An isoleucine on a helix of the target, Late endosomal/lysosomal adaptor and MAPK and MTOR activator 4 from Rhabditomorpha, lay at the centre of the site, surrounded by aliphatic side chains of a 65-residue minibinder.

Target sequence: MAVDTTFAFLSKIPDQCGYLVISDGAIVKSDGELSNREATMAIVEKILSNTNSGALPSSKFYQITVSYTDHFYTIIESGRYTFVVKRKLHA

Starting binder: HLSPEEERALLKRELREAIRNYRRNPTPERVREIKMIESSLVRLILYVAGEHPASVRQRIDLPGQ

The two are predicted to dock like this:
Amino acid sequence: MAVDTTFAFLSKIPDQCGYLVISDGAIVKSDGELSNREATMAIVEKILSNTNSGALPSSKFYQITVSYTDHFYTIIESGRYTFVVKRKLHA
Amino acid sequence: HLSPEEERALLKRELREAIRNYRRNPTPERVREIKMIESSLVRLILYVAGEHPASVRQRIDLPGQ
Repeated sequence: MAVDTTFAFLSKIPDQCGYLVISDGAIVKSDGELSNREATMAIVEKILSNTNSGALPSSKFYQITVSYTDHFYTIIESGRYTFVVKRKLHA
Repeated sequence: HLSPEEERALLKRELREAIRNYRRNPTPERVREIKMIESSLVRLILYVAGEHPASVRQRIDLPGQ
């Protein structure tokens, strides 16, 4: 119940068409085009395990954006959660 | 000539060294070096997964602005 307010920001992201919330190697919430996308989580976790630069001055977030022609993903690592957000680009 | 696994291992070694250099002398140039290597790792991982993104960008808030 209280955990749901932790993710309220996801509904406010412009042009968001899917997301994953990942904790401890598991999808704890998902929606839209990324609903229950275990293969996407596996790729994201491989990216983060190879690139998480905890040595850099810590902001409270670390973000990777992967862009395609008509959509992009934002990968955000914050606290014990990883967020993967798919957003549409306007044609 | 390098396999994707060998290339990933090389990039990871370069990343560890870039982090060590940053720890000794934290400058914007050292941050850029880390970000460039991390972007290469992301592209390689995506390439192995059959993905071909147009771009990969990384954002980290810097202290002192």

All structures and outcomes described here were predicted by computation, and none was measured.

That isoleucine, Ile47, met Val42, Ile45 and Leu46 from the binder's second helix. Alongside it, the binder's strand paired through backbone hydrogen bonds with target Gln63, Thr65 and Ser67, while both binder helices reached the target segment around Ala55 and Leu56. Each variant was made from the best design so far, the reference, and compared with it.

Arg59Trp, on the binder's strand, left predicted binding about the same as in the starting design. The backbone hydrogen bond to target Gln63 survived, as expected for a bond that needs no particular side chain. The indole also lay against target Phe61, but this brought no clear benefit, and arginine stayed.

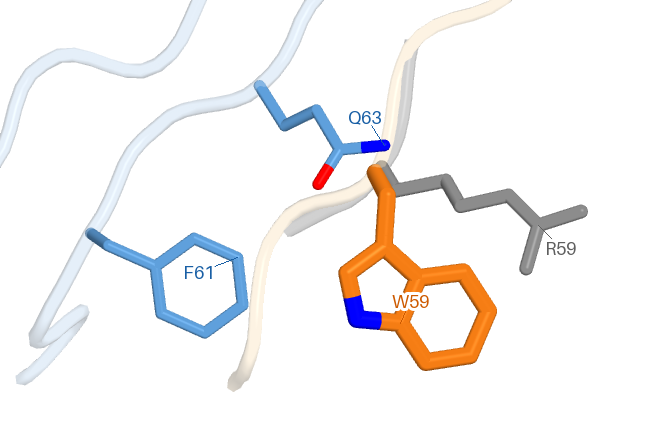
Arg59Trp beside target Phe61 and Gln63, with the old side chain in gray, the new one in orange and target residues in blue. The close-ups each come from a single predicted structure, whose polar contacts are dashed; some don't hold up in repeat predictions, and the text doesn't count them.

With Ala49Leu, at the end of the second helix, the modelled interaction got weaker. Both side chains touched target Ile43, so the extra bulk found no new partner. Elsewhere, binder Arg23 and Asp61 gained hydrogen bonds to the target backbone, and binder Tyr22 lost target Pro57. These distant shifts suggest that leucine nudged the binder out of a fit that suited alanine.

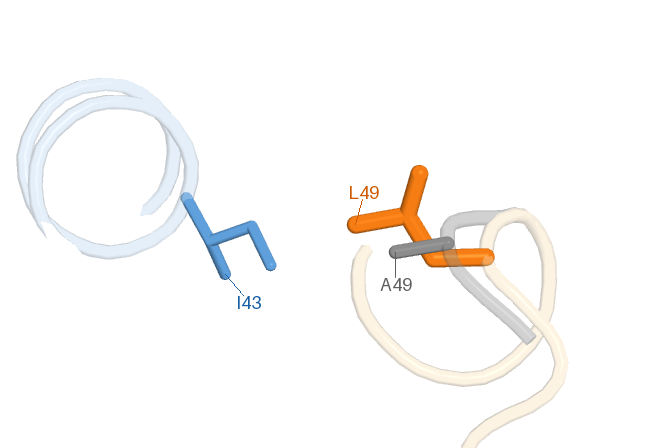
Ala49Leu next to target Ile43.

Val42Gln, in the middle of that helix, underperformed in silico. Valine had rested against target Ile47; glutamine kept that contact, reached target Ile64 and Thr51, and hydrogen-bonded to the threonine. The cost of removing water from an amide in this largely nonpolar spot probably exceeded what the new contacts returned.

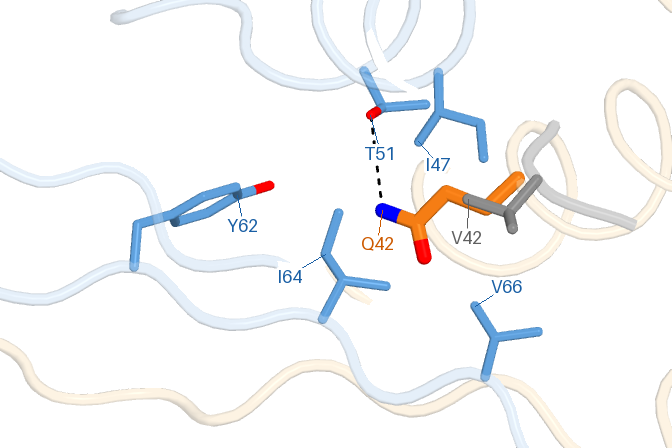
Val42Gln among target Ile47, Thr51, Tyr62, Ile64 and Val66.

The strand substitution Gln58Phe made no appreciable difference to predicted binding. Glutamine had contacted target Tyr62, and the ring extended this to Thr51 and Ile64. Binder Asp61 also paired with the backbone of target Phe61, and binder Leu62 met target Leu56. The contacts did not explain why this broader interface brought no gain, and the starting design remained the reference.

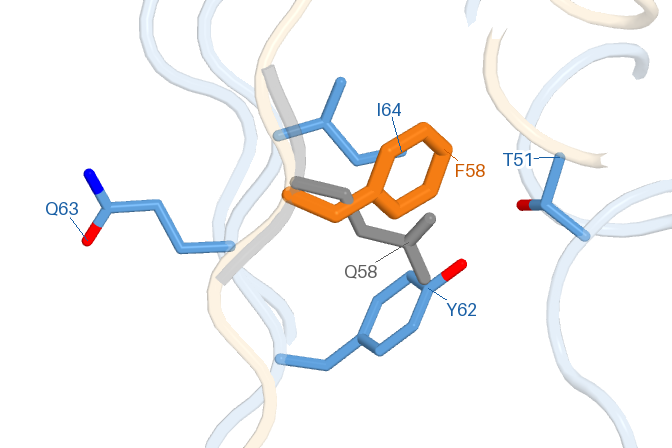
Gln58Phe with target Thr51, Tyr62, Gln63 and Ile64.

The Pro53Gln variant, altered in the loop leading into the strand, was predicted to bind more weakly. Proline had nestled against target Val66 and Tyr68, whereas glutamine only grazed Ser67. Binder Ala54 picked up a contact with Tyr68 but lost its backbone hydrogen bond to Ser67. Proline thus seemed to supply both a nonpolar surface and the geometry for starting the strand pairing.

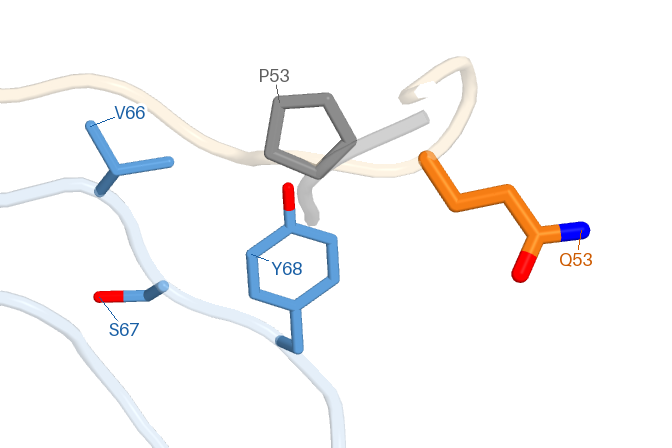
Pro53Gln near target Val66, Ser67 and Tyr68.

Glu38Lys, a charge reversal on the second helix, was predicted to boost binding. Glutamate had touched target Thr51 and hydrogen-bonded to Ser53. Lysine gave up that bond for one to the backbone of Thr51, and lay against both Thr51 and target Tyr62. Binder Arg23 also gained a hydrogen bond to the backbone of target Ala55. Lysine plausibly suited the spot because its methylenes can cover an aromatic ring while its amino group donates to a carbonyl. This variant became the reference.

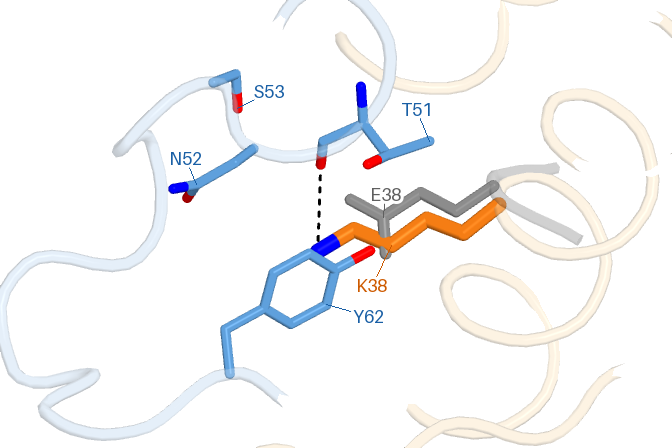
Glu38Lys with target Thr51, Asn52, Ser53 and Tyr62.

One helical turn along, Leu41Tyr made the modelled interaction much weaker than that of the new reference. Leucine had leaned on target Thr51, and tyrosine spread onto Asn50 as well. At the same time, Lys12 of the binder's first helix lost both its hydrogen bond and its close contact with Asn50. The ring appeared to displace a useful partner, and a new backbone bond between binder Asp61 and target Phe61 did not compensate.

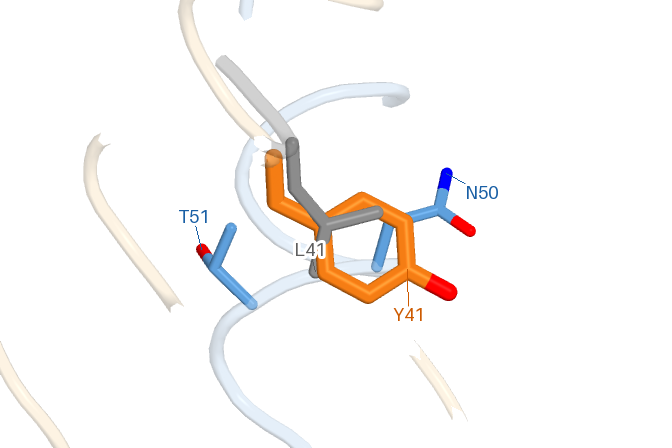
Leu41Tyr beside target Asn50 and Thr51.

Ile45Arg, also on the second helix, was predicted to diminish binding sharply. Isoleucine had fitted against target Lys46, Ile47 and Asn50. The variant could not be placed reliably on the target, so its contacts were unknown. A likely difficulty was putting a positive charge on a hydrophobic patch, right beside Lys46.

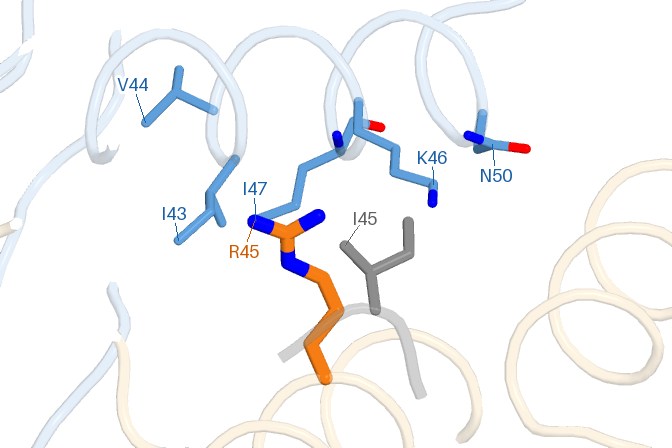
Ile45Arg laid onto the earlier design's pose, with target Ile43, Val44, Lys46, Ile47 and Asn50.

On the strand, Val56Phe underperformed the reference in silico. Valine had made only glancing contact with target Ile64 and Thr65. Phenylalanine settled against target Val66, but binder Ile19 and Arg23 no longer sat snugly against target Ala55. Making room for the ring may have loosened the other end of the interface.

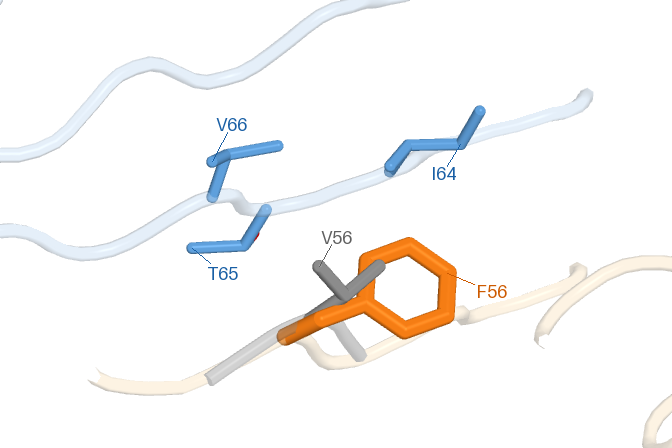
Val56Phe opposite target Ile64, Thr65 and Val66.

Val56Ala, at the same position, was predicted to bind more weakly too. Alanine merely brushed target Thr65 and Val66, as lightly as valine had touched its neighbours, so the contacts offered little explanation. Since both a larger and a smaller residue fell short, valine's beta-branched shape, which favors strand conformations, may have been what mattered.

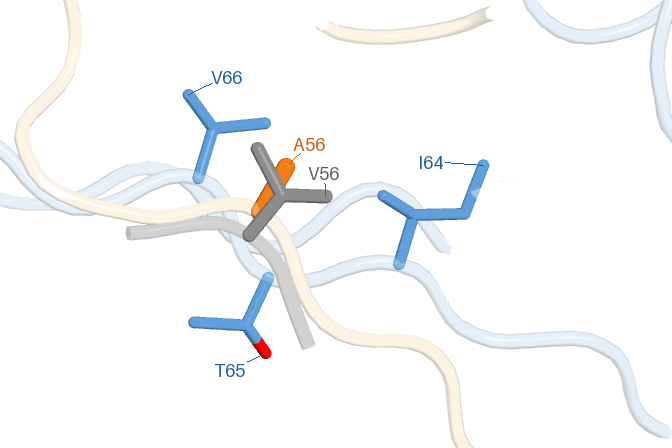
Val56Ala opposite target Ile64, Thr65 and Val66.

The loop substitution His52Asn left the modelled interaction essentially unchanged. Histidine and asparagine each just skimmed target Tyr68, consistent with a peripheral position that asked little of its side chain. Histidine was retained.

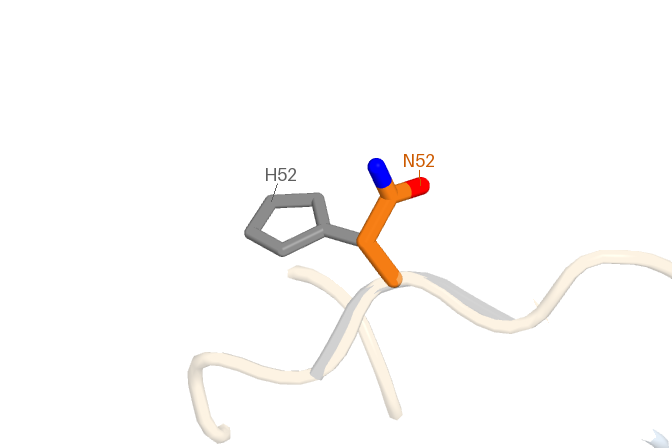
His52Asn, with no target residue close enough to be drawn.

Ala54Glu, at the start of the strand, outperformed the reference in silico. Alanine had contributed only a backbone hydrogen bond to target Ser67. Glutamate preserved it, ran along target Tyr68 and hydrogen-bonded to Thr69. The longer side chain apparently reinforced this end of the strand pairing by reaching surface that a methyl group could not. The new reference carried both Glu38Lys and Ala54Glu.

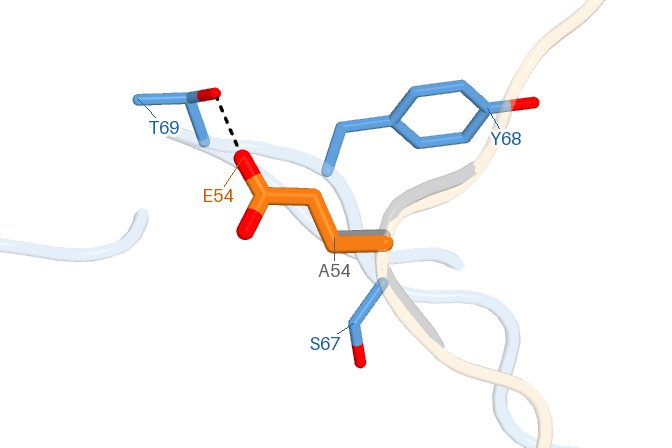
Ala54Glu with target Ser67, Tyr68 and Thr69.

Next door, Ser55Thr was predicted to bind about as tightly as that reference. Threonine maintained serine's backbone bond to target Ser67 and added a side-chain hydrogen bond to the same residue. Such a bond may gain little if it simply replaces one to water, and the substitution was not carried forward.

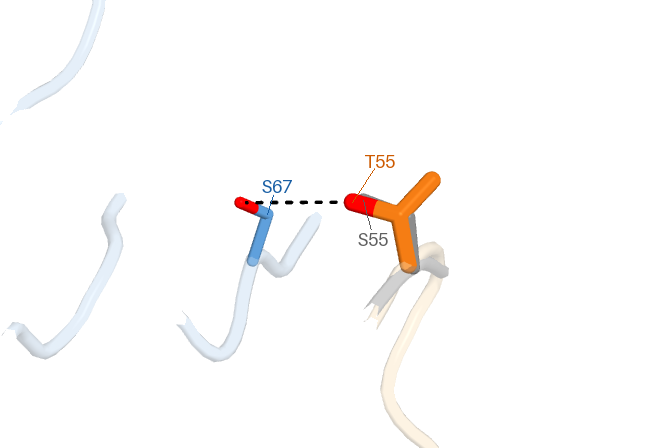
Ser55Thr across from target Ser67.

Ser3Thr, near the binder's amino terminus, was neutral in silico. Neither residue made lasting contact with the target from this loop, so a conservative exchange presumably had little to act on. Serine stayed.

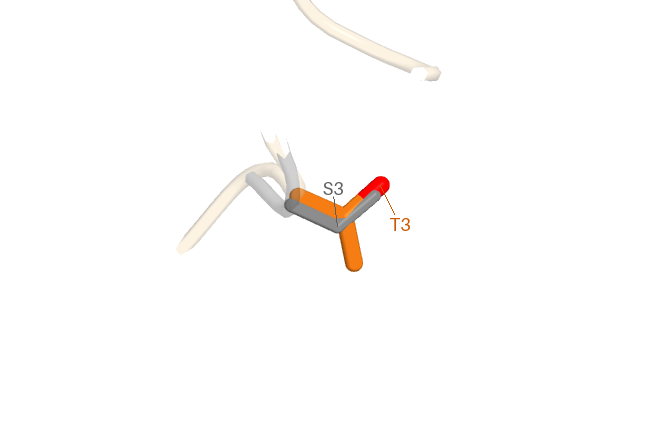
Ser3Thr, with no target residue near enough to appear.

With Ile45Lys, in the second helix, the modelled interaction got far weaker. Lysine still touched target Ile47 but gave up isoleucine's contacts with Lys46 and Asn50, and binder Lys12 lost its hold on Asn50 as well. Binder Arg8 no longer sat near the like charge of target Lys46, yet any relief was evidently outweighed. Taken with the arginine variant, this suggested that a long, positive side chain could not stand in for a compact hydrophobic one here.

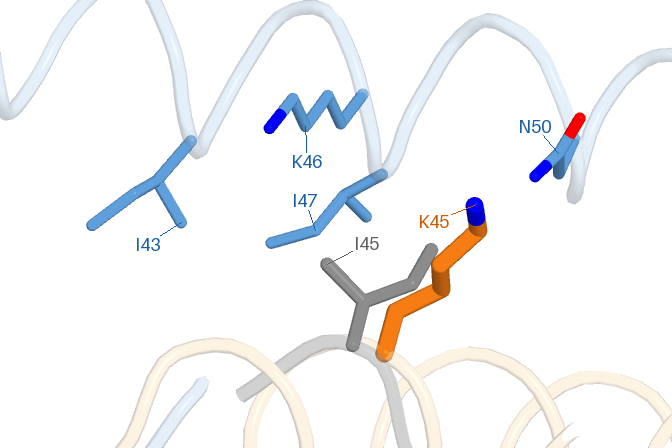
Ile45Lys among target Ile43, Lys46, Ile47 and Asn50.

Glu54Arg reversed the charge at the start of the strand and left predicted binding much as it was. Like glutamate, arginine held the backbone bond to target Ser67, the contact with Tyr68 and the hydrogen bond to Thr69, and it also rested against that threonine. The earlier gain over alanine therefore probably came from reach and hydrogen bonding rather than the sign of the charge. Glutamate remained in the reference.

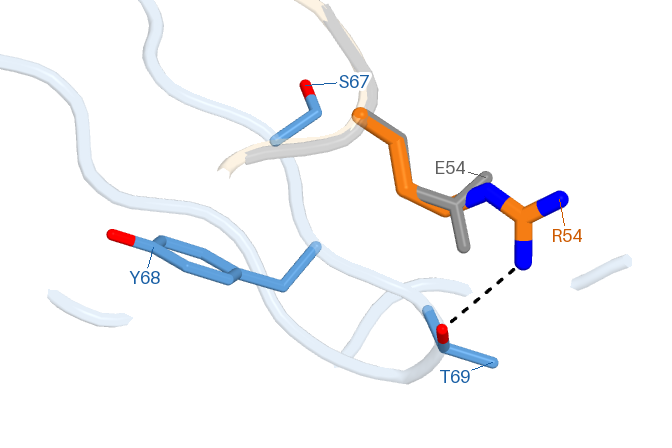
Glu54Arg with target Ser67, Tyr68 and Thr69.

Leu41Phe, on the second helix, was predicted to diminish binding greatly. The ring added target Asn50 to leucine's contact with Thr51, binder Lys12 again lost its hydrogen bond and contact with Asn50, and binder Asp61 again paired with target Phe61. Because phenylalanine reproduced the tyrosine pattern without a hydroxyl, aromatic bulk was the likely cause in both.

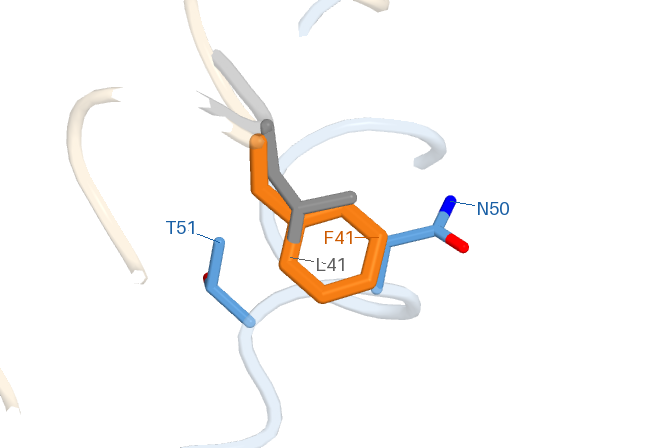
Leu41Phe beside target Asn50 and Thr51.

The best design overall combined Glu38Lys and Ala54Glu. It was predicted to bind far more tightly than the starting binder, and its interface was modelled with confidence.

Final binder: HLSPEEERALLKRELREAIRNYRRNPTPERVREIKMIKSSLVRLILYVAGEHPESVRQRIDLPGQ

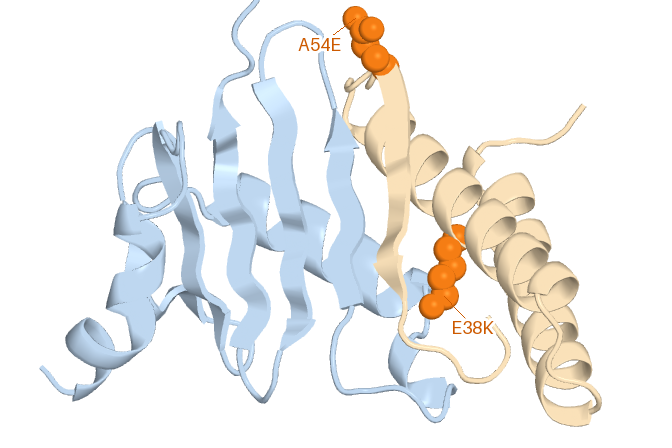
The whole final complex, with the target in pale blue, the binder in pale orange and the substituted side chains, Lys38 and Glu54, as orange spheres.

Taken together, the predictions favored a binder that covered target Ile43, Ile47 and Thr51 with an aliphatic helical face, formed here by Leu41, Val42, Ile45, Leu46 and a small Ala49. At its edge they preferred lysine to glutamate at binder position 38, lying against target Thr51 and Tyr62, although its hydrogen bond to the Thr51 backbone did not persist in the final model. They also appeared to favor leaving binder Lys12 room to reach target Asn50.

Along the target strand from Gln63 to Ser67, the predictions favored intact backbone pairing, with binder Pro53 leading in, valine at position 56, and a long polar side chain of either charge at position 54 to reach target Tyr68 and Thr69. Aromatic residues at binder positions 58 and 59 added contact without improving predicted binding. The models disfavored glutamine at binder positions 42 and 53, leucine at 49, and phenylalanine or alanine at 56, and they weighed most heavily against an aromatic ring at 41 or a positive side chain at 45.